User: How can a nanobody grip a mostly helical surface where acidic side chains lie beside nonpolar ones? The target is taurine dioxygenase.

Target sequence: MLFNDSEYVAEFCEAGVTSFNEFIENYCTHLLDRNMADLRKAGHKIKPGAQMMGADEVVDEYERAKILLNDNAGDEELEESVNKMSDICSTIKKELTHLADAQT

Starting nanobody: QLQLVESGGGLVQAGGSMRLSCAASGTISNSIMGWHRQAPGKQRELVARIIKSYAQYDDSVKGRFTISRDNTKNTVYLQMNSLKVEDTAVYYCAARPLRGGSSSDEYDYWGQGTQVTVSS

Computed backbone of the complex, before any changes:
């Protein structure tokens, strides 16, 4: 890929921000609803992008969330995971936005 | 059976504000609560929803609308600011109890709706 083409890089960053926005909304909904199937769909959709960026925290917290559901963890622990993932995704989106802005 | 009754709709000038209320006949703390709207000739669309303390919004209303709830009053609110003519619609309150398993955007309980009309 030609990542040093500034327009091309900006498009990838914008798509990334959109993907992480969608992911965190789905994560919050499905984890608090204890919906393992749809949580897995959301995780599988974001994993390639997260791995490409070296965003291990996204994958690690997602895997921990599945353990929380399997262990029948209480609502407080699920909400803690949502808050942590929200912070992780917020940082990633800021980094993507900053990179996109550096291309202009 | 959870019953939902909307109130607070009416006529408002563009740029104005309005607050919708949805009174529930029972406990809402364990439900996804949502506001949907349907303009004439259009499909009903999600405007905002709240799951526990977490609010989510359609892009068209983000920054202008705020969903909140008071679990002690079993009431959900939609504060609408900076209203636009395109916000004109019937607004419906909806509830989906948290159940686990396969999820969908389907809601089990709906109010009858309240008309919001934004004039230019």
């Amino acid at each position: 890929m030609l990542f040093n083409d500034s327009e091309y890089v900006a498009e990838f960053c914008e798509a990334g921000v959109t993907s992480f926005n969608e992911f965190i909304e789905n994560y919050c909904t499905h984890l608090l609803d204890r919906n393992m199937a749809d949580l897995r769909k959301a995780g599988h959709k974001i994993k390639p992008g997260a791995q490409m960026m070296g965003a291990d925290e996204v994958v690690d917290e997602y895997e921990r969330a599945k353990i929380l559901l399997n262990d029948n963890a209480g609502d407080e622990e699920l909400e803690e995971s949502v808050n942590k993932m929200s912070d992780i995704c917020s940082t990633i989106k800021k980094e993507l936005t900053h990179l996109a802005d550096a291309q202009t | 059976q959870l019953q939902l009754v909307e109130s607070g709709g009416g006529l408002v000038q563009a740029g104005g504000s309005m607050r919708l209320s949805c009174a529930a006949s029972g406990t809402i703390s364990n439900s996804i609560m949502g506001w949907h709207r349907q303009a004439p000739g259009k499909q009903r669309e999600l405007v905002a929803r709240i799951i526990k303390s977490y609010a989510q919004y359609d892009d068209s209303v983000k920054g202008r609308f705020t969903i909140s709830r008071d679990n002690t009053k079993n009431t959900v609110y939609l504060q609408m600011n900076s209203l636009k003519v395109e916000d004109t619609a019937v607004y419906y309150c909806a509830a989906r109890p948290l159940r686990g398993g396969s999820s969908s955007d389907e809601y089990d309980y709906w109010g009858q709706g309240t008309q919001v009309t934004v004039s230019s």

Model: It has to cover nonpolar surface while finding partners for the charged and polar groups it shields from water. All structures and binding outcomes here come from computation, not experiment. Numbering is sequential along each chain, not by an antibody scheme. Each trial mutates the best binder so far, the incumbent, and is compared with it.

User: True or false: with Q to F at position 56, the binder holds the target about as well as the starting design.

Model: False; the variant is predicted to bind better. The starting design has no reliable placement on the target, whereas the variant docks with F56, in CDR2, against target E25 and C28. A flat, nonpolar ring probably covers this stretch of helix better than a flexible, polar amide. This variant becomes the incumbent.

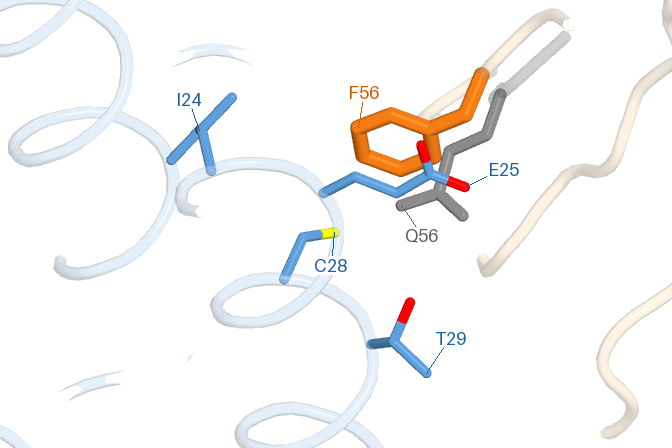
Q to F at position 56, with the old side chain gray, the new one orange, and target I24, E25, C28 and T29 blue. Here and below, any dashes link polar atoms that lie close in one sampled model; some don't hold up in repeat predictions, and the text doesn't count them.

User: Does S to L at position 103 strengthen the binder's hold?

Model: No, predicted binding gets weaker. S103, in CDR3, hydrogen-bonds to target D38, while L103 has no hydroxyl and finds no lasting contact. The backbone hydrogen bond between binder G101 and target R34 also disappears, suggesting that the disturbance spreads along the loop. S103 stays.

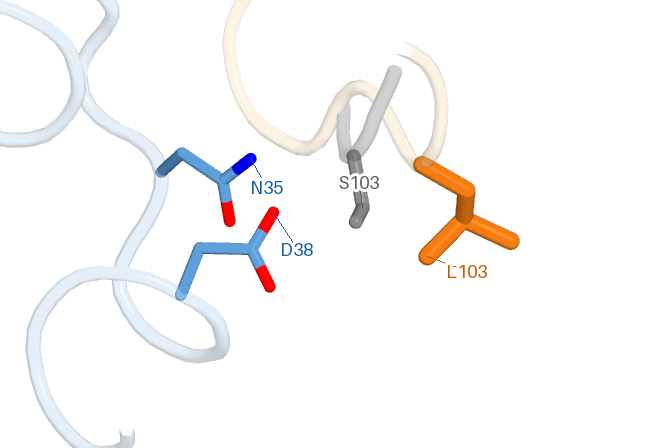
S to L at position 103, with target N35 and D38.

User: Suppose G to K at position 101 is introduced. What happens to binding?

Model: Probably little change, according to the prediction. G101 in CDR3 makes that backbone bond to target R34, and K101 has no consistent contact, so the bond appears dispensable. With nothing gained, the incumbent stands.

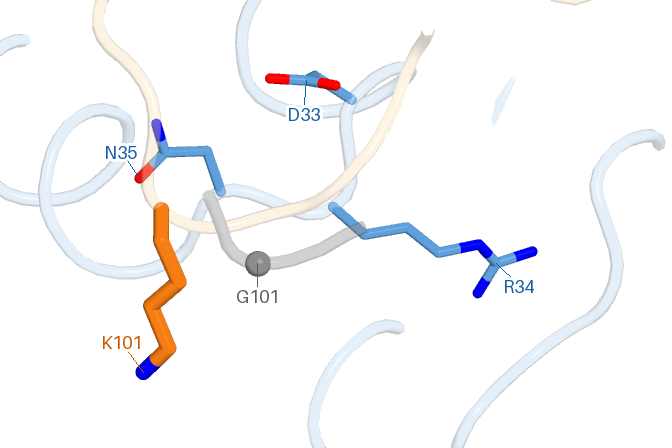
G to K at position 101, with target D33, R34 and N35.

User: Is Y to A at position 54 bad news for binding?

Model: Yes, predicted binding is far worse. Y54 in CDR2 rests against target C28, L32, V82 and N83, and hydrogen-bonds to N83 and the backbone of E79. With A54, the binder cannot be placed reliably. A methyl group presumably leaves most of this largely nonpolar patch uncovered, and the mutation is dropped.

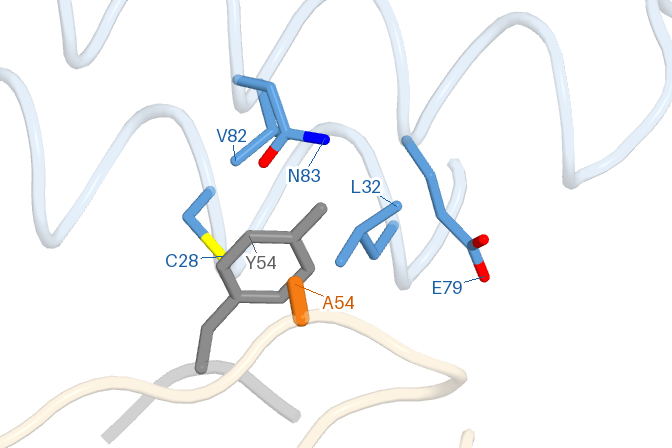
Y to A at position 54, with target C28, L32, E79, V82 and N83.

User: Could S to D at position 103 cost the binder some grip?

Model: Yes, the modelled grip loosens sharply, and no dependable binding arrangement emerges. The hydroxyl that bonds to target D38 gives way to a carboxylate. Repulsion between like charges may explain why this fares worse than L at the same position. The incumbent keeps S103.

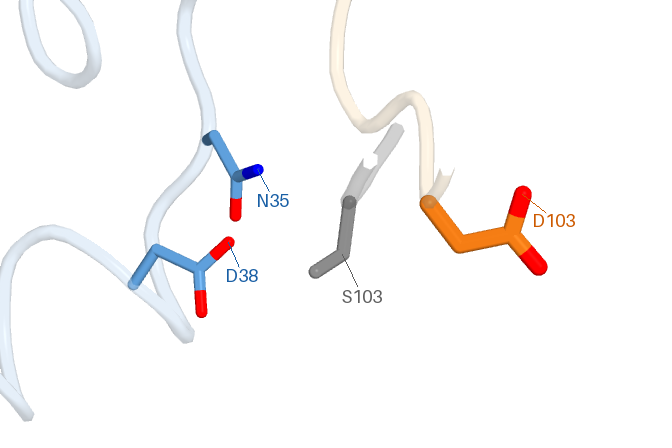
S to D at position 103, with target N35 and D38.

User: True or false: F to I at position 56 leaves binding about equal to the incumbent's.

Model: False; the variant is predicted to bind far worse. F56 lies against target E25 and C28, but with I56 the binder's position becomes uncertain. Both side chains are nonpolar, so the ring's shape or reach probably matters. F56 is retained.

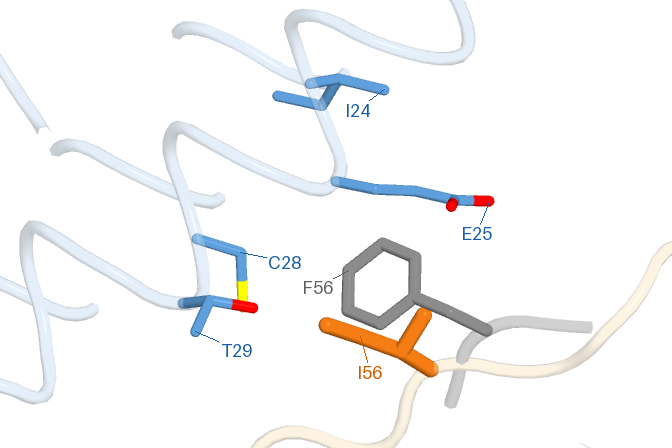
F to I at position 56, with target I24, E25, C28 and T29.

User: Does R to Y at position 96 strengthen binding?

Model: No, computed binding gets much weaker. R96 in CDR3 forms a salt bridge with target D33, and the Y96 variant has no convincing fit. A neutral ring cannot replace the charge pairing, and its bulk may also be awkward here. The incumbent is unchanged.

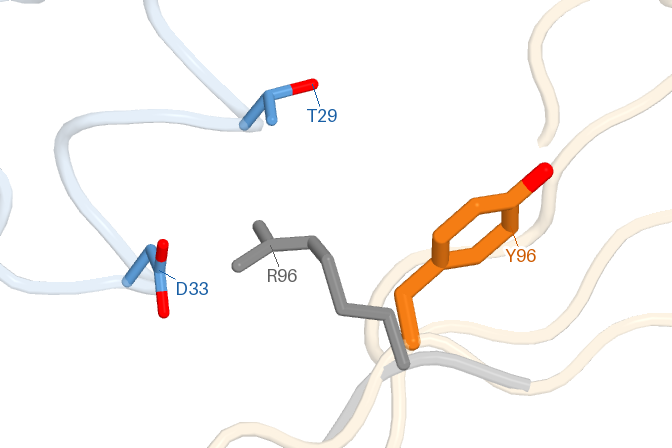
R to Y at position 96, with the variant laid onto the earlier design's pose beside target T29 and D33.

User: Suppose the binder takes L to R at position 98. What follows?

Model: Binding is expected to weaken greatly. L98 in CDR3 leans on target D33, whereas the R98 variant cannot be docked with confidence. A positive charge near an acid sounds attractive, but binder R96 already pairs with D33. Another long, charged side chain might crowd that pair or sacrifice compact packing. L98 stays.

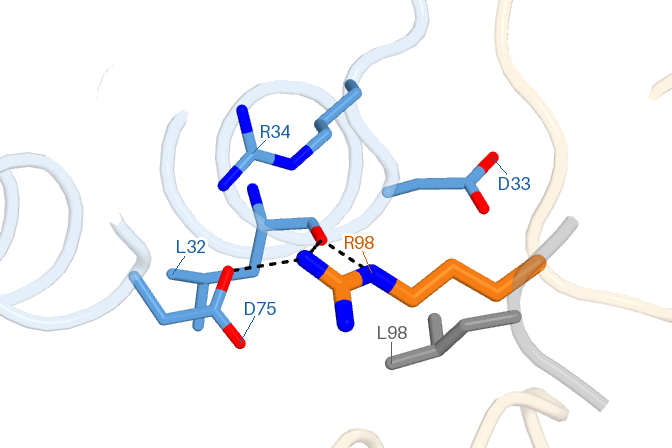
L to R at position 98, with target L32, D33, R34 and D75.

User: Is R to T at position 96 bad news?

Model: Yes, predicted binding declines. The salt bridge to target D33 is gone, and T96 makes no persistent contact. It is polar but uncharged, and probably too short to span the gap. The incumbent keeps R96.

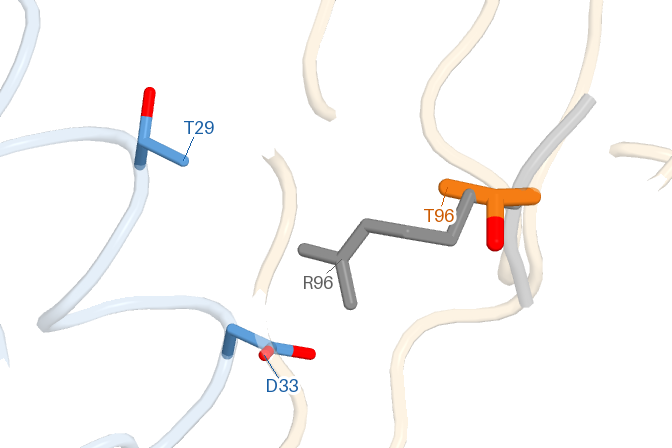
R to T at position 96, with target T29 and D33.

User: Could Y to F at position 54 cost some grip?

Model: No, the predicted grip tightens greatly. Removing the hydroxyl gives up the hydrogen bonds to target N83 and the E79 backbone, yet F54 keeps the packing against C28, L32, V82 and N83 and now presses against E79 too. Those bonds may not repay the cost of taking a hydroxyl out of water. Alongside the A54 result, this suggests that the ring is what counts. The new incumbent carries F54 and F56.

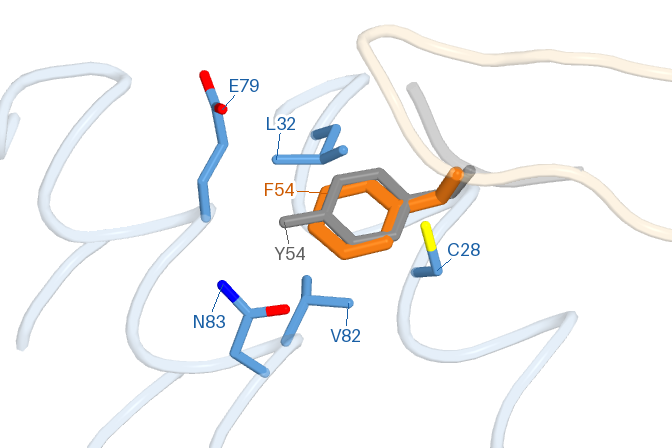
Y to F at position 54, with target C28, L32, E79, V82 and N83.

User: True or false: on this new incumbent, F to I at position 56 leaves binding about the same.

Model: False; predicted binding is again far worse. This time I56 touches target E25 and C28, as F56 does. However, binder R49 loses its packing and salt bridge with target E25 and its hydrogen bond to T29. The ring may help seat CDR2 so that R49 can reach the helix. F56 remains.

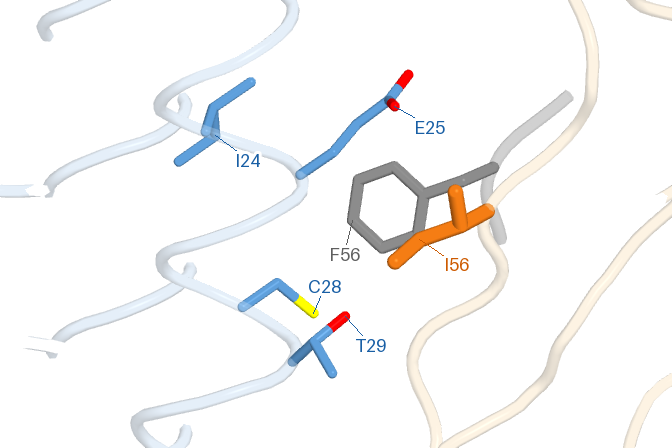
F to I at position 56, with target I24, E25, C28 and T29.

User: Does R to A at position 96 strengthen the hold?

Model: No, modelled binding weakens. A96 offers only a methyl group and no regular contact in place of the salt bridge to target D33. As with T96, the missing charge pair is the likely cause, and the mutation is set aside.

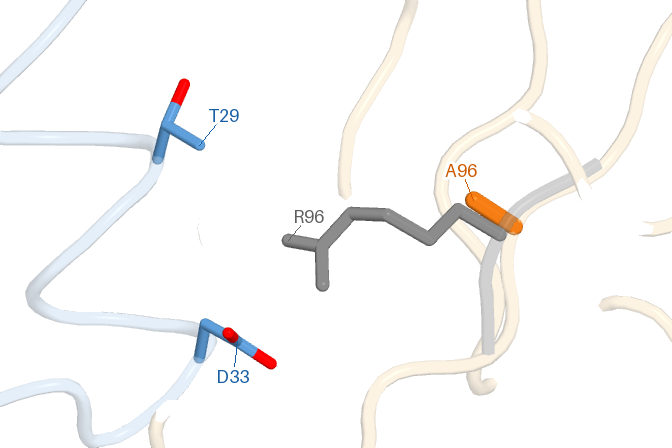
R to A at position 96, with target T29 and D33.

User: Suppose S to G at position 102 is introduced. How does binding respond?

Model: It is predicted to improve. S102 in CDR3 has no sustained contact, and G102 only grazes target N35 and D38, so the contacts hardly explain the gain. Perhaps a backbone freed of its side chain lets the loop bend more comfortably. G102 joins F54 and F56 in the incumbent.

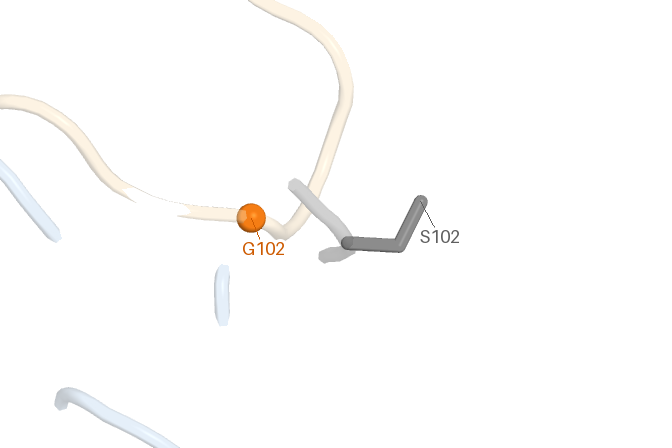
S to G at position 102, with the old binder laid onto the new pose and no target residue close enough to be drawn.

User: Is R to H at position 96 bad news for this binder?

Model: Yes, the predicted loss is large. H96, shorter and mostly uncharged at neutral pH, replaces the salt bridge with no stable contact. Binder R49 also stops packing against target T29, and binder G100 loses its backbone-to-backbone bond with target D33. R96 may therefore help position other parts of the interface, and it stays.

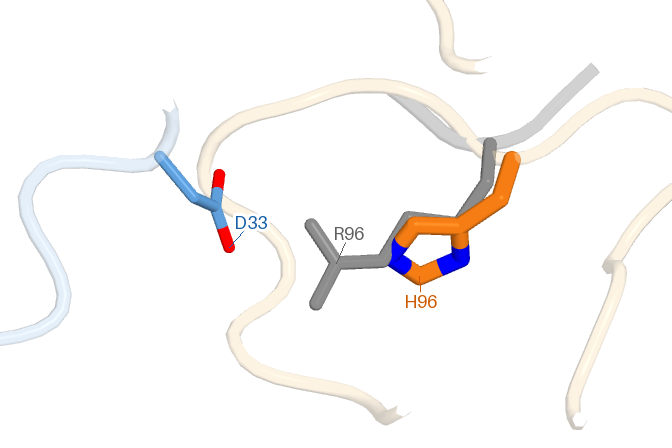
R to H at position 96, with target D33.

User: Could R to V at position 96 cost the binder some grip?

Model: Yes, the computed grip loosens a great deal. The short, nonpolar V96 forfeits the salt bridge to target D33 and makes no lasting contact of its own. The contacts do not explain why the drop exceeds those for T or A, though those trials start from earlier incumbents. R96 is kept.

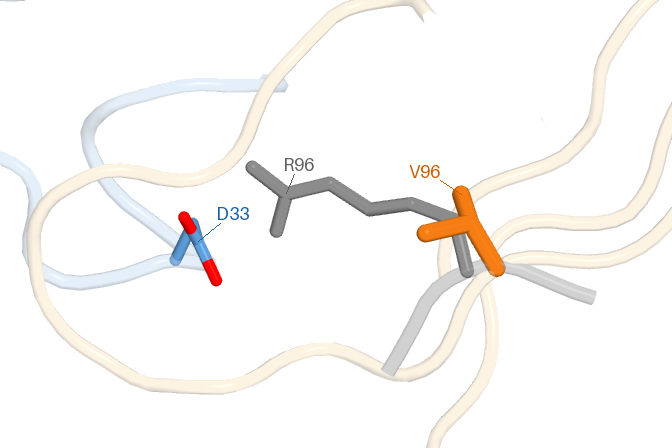
R to V at position 96, with target D33.

User: True or false: the variant with G to M at position 100 and the incumbent bind about equally.

Model: False; the variant is predicted to bind worse. G100 in CDR3 uses its backbone to hydrogen-bond with target D33, including that residue's backbone. M100 loses these bonds and lies against target R34, while binder I51 gains contact with target C28. The added packing apparently fails to compensate, perhaps because a side chain here hinders the loop's close approach. G100 stays.

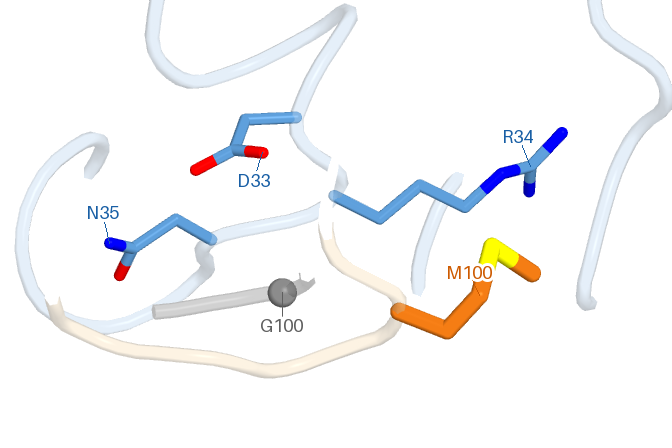
G to M at position 100, with target D33, R34 and N35.

User: Which design ranks best overall?

Model: The one combining Y to F at position 54, Q to F at position 56 and S to G at position 102. It is predicted to bind far better than the starting design, with a confidently modelled interface.

Its sequence: QLQLVESGGGLVQAGGSMRLSCAASGTISNSIMGWHRQAPGKQRELVARIIKSFAFYDDSVKGRFTISRDNTKNTVYLQMNSLKVEDTAVYYCAARPLRGGGSSDEYDYWGQGTQVTVSS

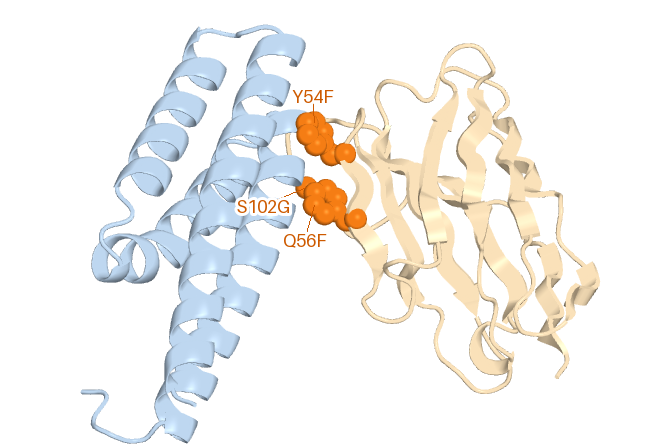
The whole final complex, with the target pale blue, the binder pale orange and the side chains that differ from the start as orange spheres.

User: What does this target want from a binder?

Model: In CDR2, the predictions favor two aromatic rings: F54 on the patch around target C28, L32 and V82, and F56 against target E25 and C28. Around them, binder R49 and K52 form salt bridges with target E25 and D75 respectively, and binder I51 covers target T29 and L32, although no trial tests those three positions.

In CDR3, the predictions favor a close fit around target D33, built from a long, positive R96, a nonpolar L98 and backbone hydrogen bonds from R99 and G100. They also prefer G at binder position 102 and the small hydroxyl side chain of S at 103, while position 101 tolerates K.

The changes they disfavor in the binder are shrinking position 54 or restoring its hydroxyl, trading the ring at 56 for Q or I, replacing R96 with a neutral residue, putting R at 98, adding bulk at 100, and placing L or an acid at 103, near target D38.